Nanobody variants against a Streptomyces recombinase family protein

The starting design was a nanobody that sat against a helical stretch and neighbouring loops of its target, a recombinase family protein from Streptomyces. All structures and binding effects described here were computed, not measured.

Target: MRQSTARRTQSWMDRERADHARLYPHEVRIEVDPYGPLGAARRENLDRVVAQVRARGRNPRVCLYAPSFDGQVPRASLESAANYAERQSWQVGPQQFYTDPSGATAPQDRPGWSLVRQQVRAGFADGVVVITADVVSRQAAQYREELDWFEEHHGFIALVVSEPVTGLA

Starting nanobody: EVQLVESGGGLVQPGRSLTLSCAASGFSVLIYVMGWYRQAPGKQRELVAAIDGDDTTYADSVKGRFTISRDNAKNSIYLQMNSLRPEDTALYYCARKQLYNPPGGADVWGQGTQVTVSS

A model of the two together, with the target as the first chain:
């Protein structure tokens, strides 16, 4: 279910940035929000899936996903993701974590991310826990594509650290 | 639910060997630092061995005699205890330790398994 078209909010923010830069040319723009309203969309879908799973009498099952460095299991990130899931009372299987080498690879080209999607599509996982949105993609368009894919397959993406909220801090 | 279950304790003669096992559920032993602790009657609980990724550490009193290991497929850790001595008599506990958040002592414990070394 979509709330609305990309709200005029994104459009007005672009205009506000242009106006601010015109009026105050020596000031740094307050912030860049590469994800815009995607955080709200992600949270809405997460809440919906969690509610549906609990209505069926169980707690969500999740995988963990983190980028690896130098072929090493990314234990710091996986520990944080696991602790997050434990705090939510979500279940994590002992082998239900996946990694890919860190880098600029798009999500659809990542073997580990493909395994996460496979678990969700097959109904073995209700979602995935990652640390930040950047773990999925630094590109908002790619992040949106993944959020849409997860919603279509009745799964969620959970972040240990939510997307940046611009201008409101 | 996060749990640790130890097994393999028993009564043995000095100089003999035992292997303790610890099965974990609800989390992956690969992600955390895992340890074996022991508590002898009248003493404080002490760290015996820990496994941190591929790195292992041991108390001085057991170096060369005890070996900690991990089997990721069985989500378990083990303590191989060789050349046992009467002073190794204790209740042995498996524990999970946080590596990063927050770093510190054990946050999950097993029930313990008794090892008694007596002639």
């Amino acid at each position: 279910m979509r709330q609305s078209t990309a709200r005029r909010t994104q459009s007005w923010m672009d205009r506000e940035r242009a106006d601010h830069a015109r009026l105050y040319p020596h000031e740094v723009r307050i912030e860049v929000d590469p994800y815009g309203p995607l955080g709200a969309a992600r949270r809405e879908n997460l809440d919906r899936v969690v509610a549906q799973v609990r209505a069926r009498g169980r707690n969500p099952r999740v995988c963990l996903y983190a980028p690896s460095f130098d072929g090493q299991v990314p234990r710091a990130s996986l520990e944080s993701a696991a602790n997050y899931a434990e705090r939510q009372s979500w279940q994590v299987g002992p082998q239900q974590f996946y990694t890919d080498p860190s880098g600029a690879t798009a999500p659809q080209d990542r073997p580990g991310w493909s395994l996460v999607r496979q678990q969700v599509r097959a109904g073995f996982a209700d979602g995935v826990v990652v640390i930040t949105a950047d773990v999925v993609s630094r590109q908002a368009a790619q992040y949106r594509e993944e959020l849409d894919w997860f919603e279509e397959h009745h799964g969620f993406i959970a972040l240990v650290v939510s997307e940046p909220v611009t201008g409101l801090a | 639910e996060v749990q640790l279950v130890e097994s393999g304790g028993g009564l043995v003669q000095p100089g003999r060997s035992l292997t303790l096992s610890c099965a974990a559920s609800g989390f992956s032993v690969l992600i955390y630092v895992m340890g074996w602790y022991r508590q002898a009657p009248g003493k404080q609980r002490e760290l015996v061995a820990a496994i941190d990724g591929d790195d292992t550490t041991y108390a001085d009193s057991v170096k060369g005699r005890f070996t900690i290991s991990r089997d990721n497929a069985k989500n378990s850790i083990y303590l191989q205890m060789n050349s046992l001595r009467p002073e190794d008599t204790a209740l042995y506990y498996c524990a999970r330790k946080q590596l990063y958040n927050p770093p510190g002592g054990a946050d999950v414990w097993g029930q313990g398994t008794q090892v008694t070394v007596s002639s």

Numbering is sequential along each chain, not by an antibody scheme. In CDR1, S28, L30 and I31 covered a hydrophobic patch formed by target V73, L78, P94 and F97. The CDR3 backbone from L99 to N101 hydrogen-bonded to target E79, while Y32 and Q98 bonded to target N83. Salt bridges joined binder D52 to target R75 and binder R96 to target E86.

Mutant 1. D52->I, in CDR2, was predicted to be strongly deleterious. Isoleucine could not replace the aspartate's salt bridge to target R75, and the complex was no longer modelled reliably, perhaps for want of that charge pair. The starting design remained the running best.

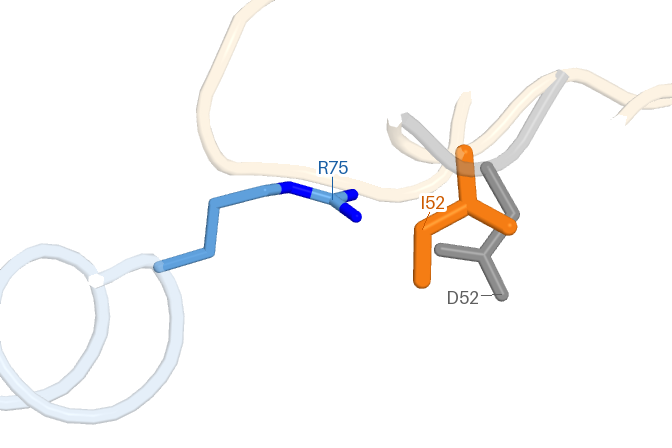
D52->I overlaid on the earlier pose near target R75, with the old side chain gray, the new one orange and target residues blue. These views use one predicted model apiece and draw its polar contacts as dashes; the text goes by what most predictions agree on, which may be fewer bonds.

Mutant 2. V33->I, in CDR1, gave a better predicted binder and became the running best. Both side chains only grazed target R75, but binder L99 gained packing against target E79. The extra carbon may have helped indirectly, by adjusting how CDR3 lay.

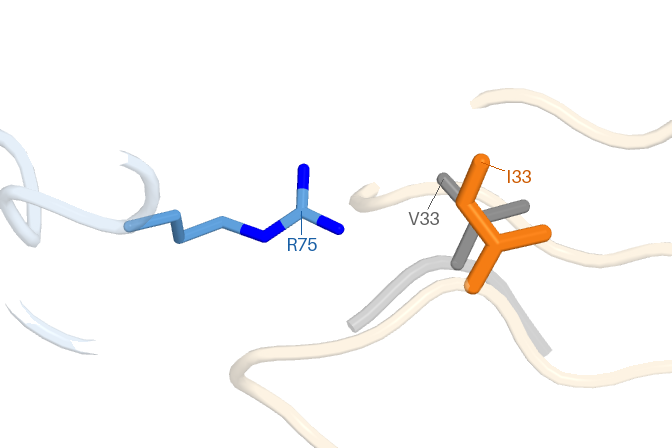
V33->I beside target R75.

Mutant 3. With I33->T in CDR1 and L99->R and Y100->G in CDR3, the modelled interface deteriorated sharply. L99 had lain against target R75 and E79, Y100 against target A76, and both backbones had bonded to target E79. The mutant had no dependable placement and was dropped. Lost hydrophobic bulk or a looser loop could have contributed, but no single replacement could be blamed.

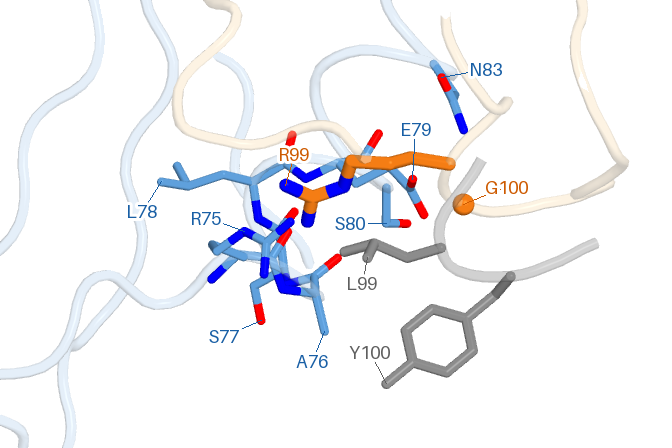
L99->R and Y100->G overlaid on the earlier pose, near target R75, A76, E79 and N83.

Mutant 4. Y100->S, in CDR3, was predicted to be beneficial and was carried forward. The tyrosine's packing on target A76 and backbone bond to target E79 gave way to a glancing contact with E79, while binder Q98 gained packing on that glutamate. A smaller side chain may have let the loop settle, though the contacts explained the gain poorly.

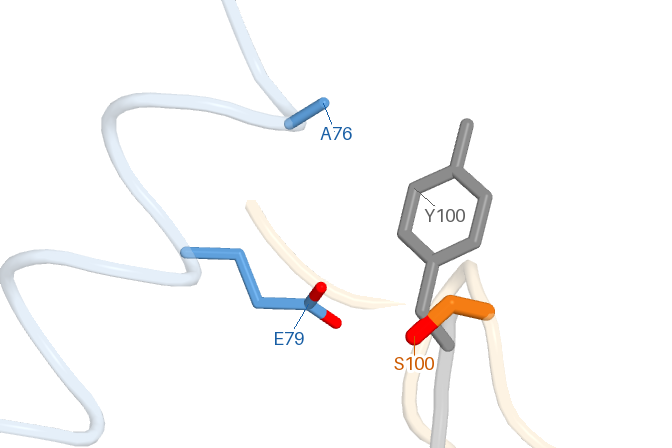
Y100->S with target A76 and E79.

Mutant 5. Y32->F, in CDR1, made a poorer predicted binder and was not kept. The ring still rested on target E79 and now reached target A82, but the hydrogen bond to target N83 and the backbone bond to target R75 both disappeared. In this background, the added packing apparently did not repay those polar losses.

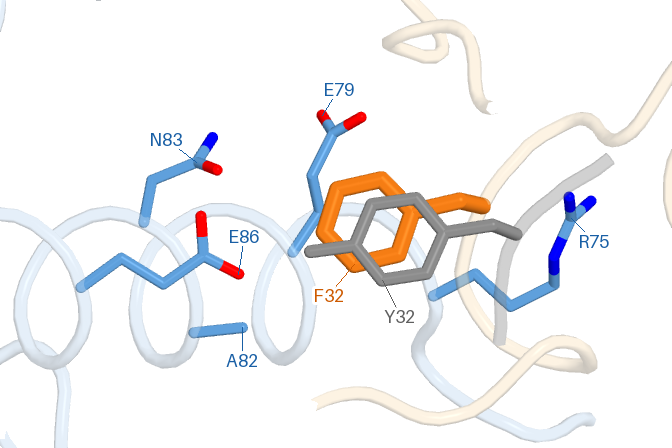
Y32->F among target R75, E79, A82, N83 and E86.

Mutant 6. A106->P, late in CDR3, was predicted to be highly deleterious and was discarded. The alanine had made no persistent contact with the target, yet the mutant could not be placed with confidence. Proline restricts the backbone and removes an amide hydrogen, so it may have distorted the loop.

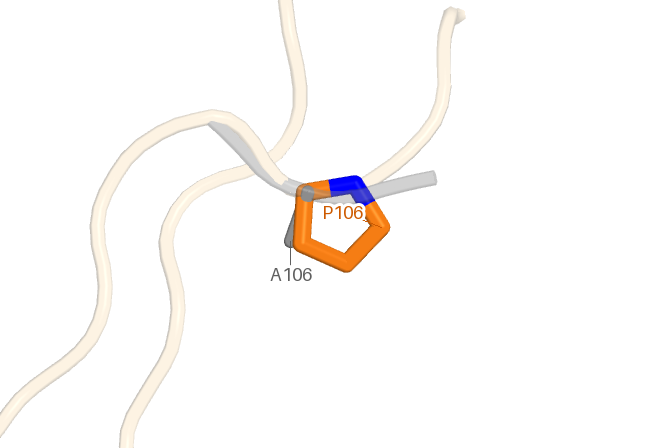
A106->P overlaid on the earlier pose, with no target residue near enough to draw.

Mutant 7. I31->W, in CDR1, produced a far poorer predicted binder, leaving the running best unchanged. The isoleucine had nestled among target L78, E79 and F97, with its backbone bonded to target R75. No reliable complex emerged with tryptophan, whose indole was probably too large for that space.

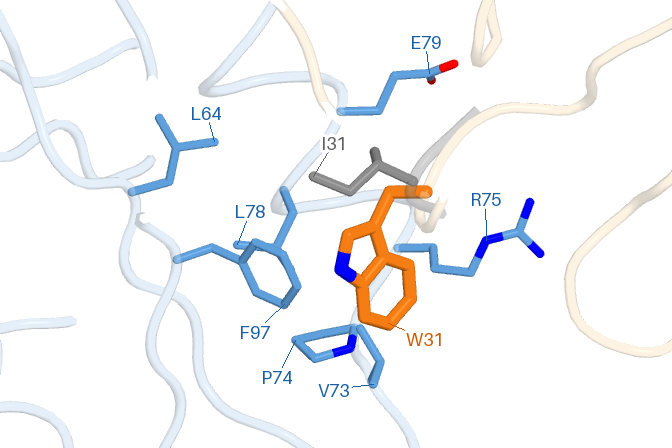
I31->W overlaid on the earlier pose, with target residues including R75, L78, E79 and F97.

Mutant 8. The modelled interface deteriorated with R96->L, at the base of CDR3, and the replacement was set aside. The salt bridge to target E86 vanished, and the nanobody took a different pose in which the L96 backbone bonded to target R61. This suggested that the charge pair had helped fix the original orientation.

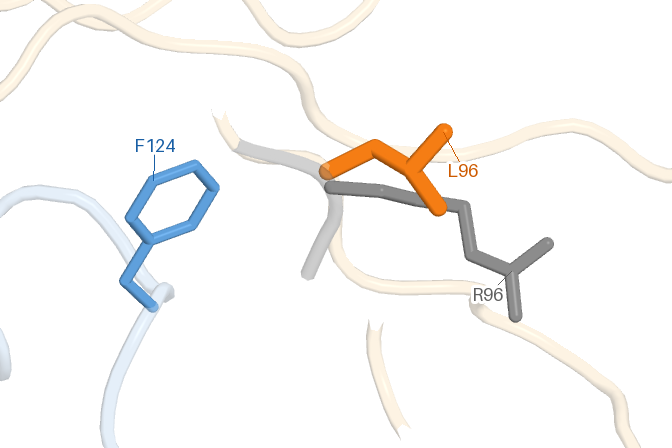
R96->L near target F124, with the old binder laid onto the new pose.

Mutant 9. Q98->L, in CDR3, was predicted to be strongly deleterious and was not retained. Glutamine had packed against target E79 and hydrogen-bonded to target N83, whereas leucine hardly reached either. Being similar in size but unable to make that bond, it pointed to a need for the polar amide.

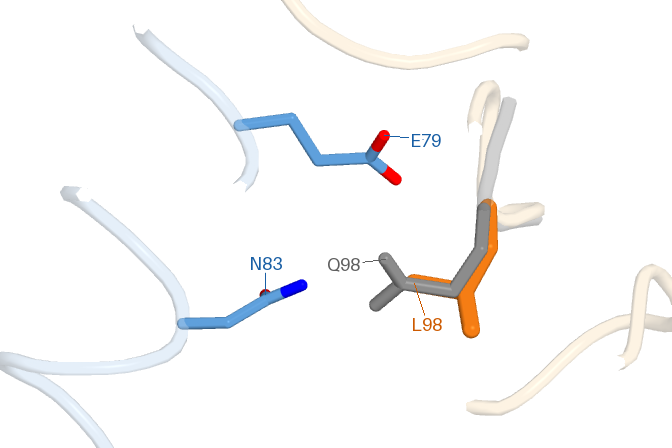
Q98->L with target E79 and N83.

Mutant 10. L30->R, in CDR1, gave a much poorer predicted binder and was dropped. In the running best, L30 bonded through its backbone to target R75, and in the starting design it had also covered target V73 and F97. Arginine left the pose uncertain, possibly because a long cation suited neither that hydrophobic patch nor the nearby target arginine.

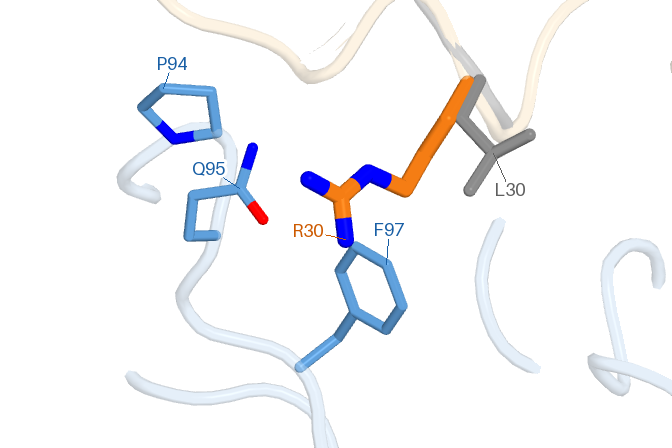
L30->R overlaid on the earlier pose, near target P94, Q95 and F97.

Mutant 11. L30->R and Y32->F in CDR1, together with L99->M in CDR3, were predicted to be severely deleterious and were not kept. Between them, the old residues had engaged target R75, E79 and N83; the new ones yielded no trustworthy complex. L30->R had done comparable harm alone and could have sufficed, so the methionine's effect remained unknown.

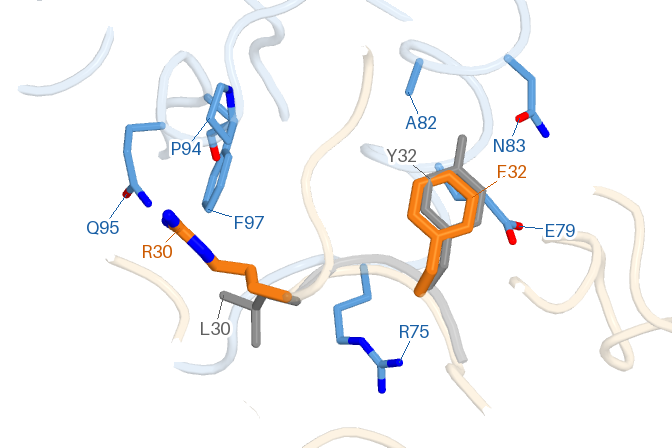
L30->R and Y32->F overlaid on the earlier pose, with target residues including R75, E79, N83 and F97.

Mutant 12. With Y32->H and I33->E in CDR1 and K97->H in CDR3, the modelled interface deteriorated greatly, and the running best stood. Y32 had contacted target R75, E79 and N83, while I33 and K97 had only brushed target R75 and E79, respectively. The mutant found no convincing pose. The smaller ring and the altered charges were both plausible causes and could not be separated.

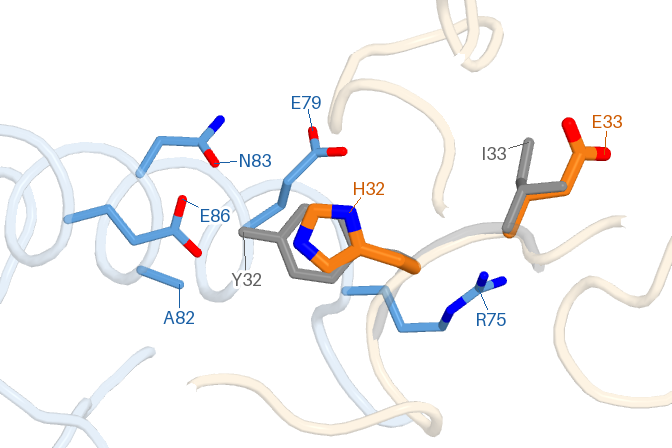
Y32->H and I33->E overlaid on the earlier pose, near target R75, E79, A82, N83 and E86.

Mutant 13. D52->M, in CDR2, made a far poorer predicted binder and was discarded. Like isoleucine, methionine removed the charge facing target R75 and left the binding mode unresolved. That a flexible side chain fared like a branched one implicated the missing carboxylate more than shape.

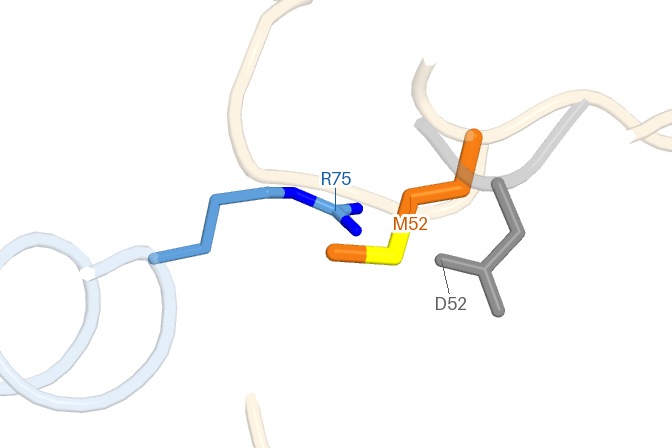
D52->M overlaid on the earlier pose beside target R75.

Mutant 14. The combination of Y32->F in CDR1 with L99->I and P103->G in CDR3 was predicted to be beneficial and became the running best. F32 lost the bond to target N83 and packed against target E79 and A82, this time keeping its backbone bond to target R75. I99 preserved the leucine's contacts with target R75 and E79, and position 103 had no lasting target contact before or after. Binder S100 gained backbone and side-chain hydrogen bonds to target E79. Since Y32->F alone had been unfavorable, one or both CDR3 replacements probably made the difference, perhaps by letting the loop fit around the glutamate.

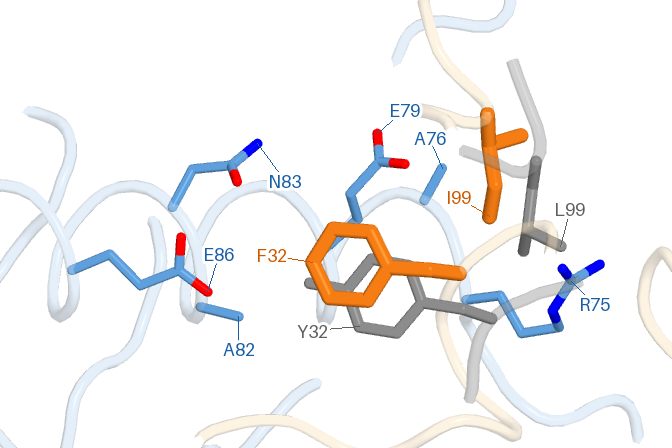
Y32->F and L99->I with target residues including R75, E79, A82 and N83.

Mutant 15. I99->R, in CDR3, was predicted to be neutral, so isoleucine stayed. Arginine kept the existing contacts and added packing on target A76 and a salt bridge to target E79. However, both it and binder R70 lay close to the like-charged target R75, which lost its salt bridge with binder D52 and its bond to the I31 backbone. Binder Q98 also stopped packing on target E79. Gains and losses appeared to cancel.

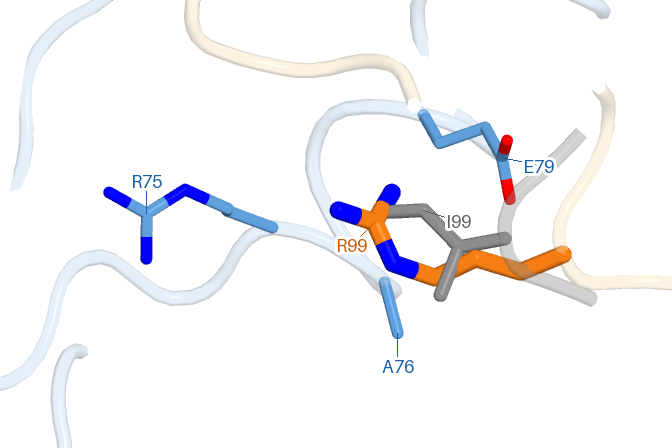
I99->R with target R75, A76 and E79.

Mutant 16. G53->N, in CDR2, gave a poorer predicted binder and was not carried forward. Asparagine pressed against target R75, which glycine had scarcely met, but packing was lost between binder S28 and target P94 and between binder L30 and target F97. The added bulk may have eased CDR1 off the hydrophobic patch.

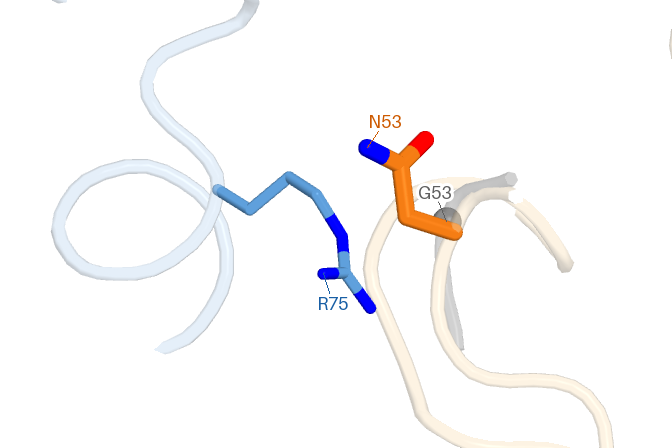
G53->N beside target R75.

Mutant 17. With G26->M, at the start of CDR1, the modelled interface improved, and the replacement was kept. Glycine had only skimmed target E86 and V92, whereas methionine lay against target Q91. Its long, flexible side chain probably extended the contact surface at the rim of the site.

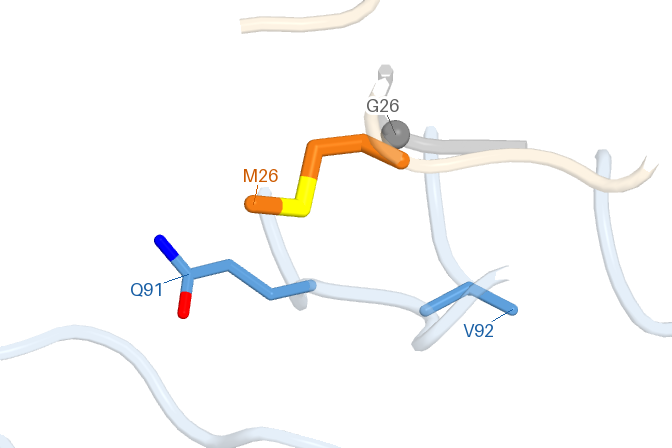
G26->M with target Q91 and V92.

Mutant 17 was the best design overall, carrying G26->M, Y32->F, V33->I, L99->I, Y100->S and P103->G. It was a far better predicted binder than the starting design, and its interface was modelled with confidence.

Final nanobody: EVQLVESGGGLVQPGRSLTLSCAASMFSVLIFIMGWYRQAPGKQRELVAAIDGDDTTYADSVKGRFTISRDNAKNSIYLQMNSLRPEDTALYYCARKQISNPGGGADVWGQGTQVTVSS

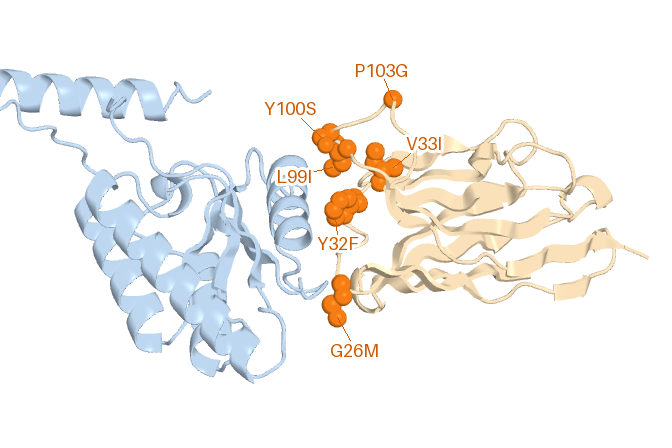
The final complex, with the target pale blue, the binder pale orange and side chains that differ from the start as orange spheres.

Against this target, the predictions favored a binder that matched the polar face of the helix: aspartate at 52 for target R75, arginine at 96 for target E86 and glutamine at 98 for target N83. They favored surrounding target E79 with an aromatic ring at 32, the backbone of 99 and a small polar serine at 100. Isoleucine and arginine served about equally at 99, and phenylalanine at 32 was favored only in company with I99 and G103. In CDR1, they favored medium aliphatic side chains at 30 and 31 over target V73, L78 and F97, with isoleucine at 33 and methionine at 26 reaching target Q91. They disfavored hydrophobic replacements at 52, 96 and 98, arginine at 30, tryptophan at 31, asparagine at 53 and proline at 106.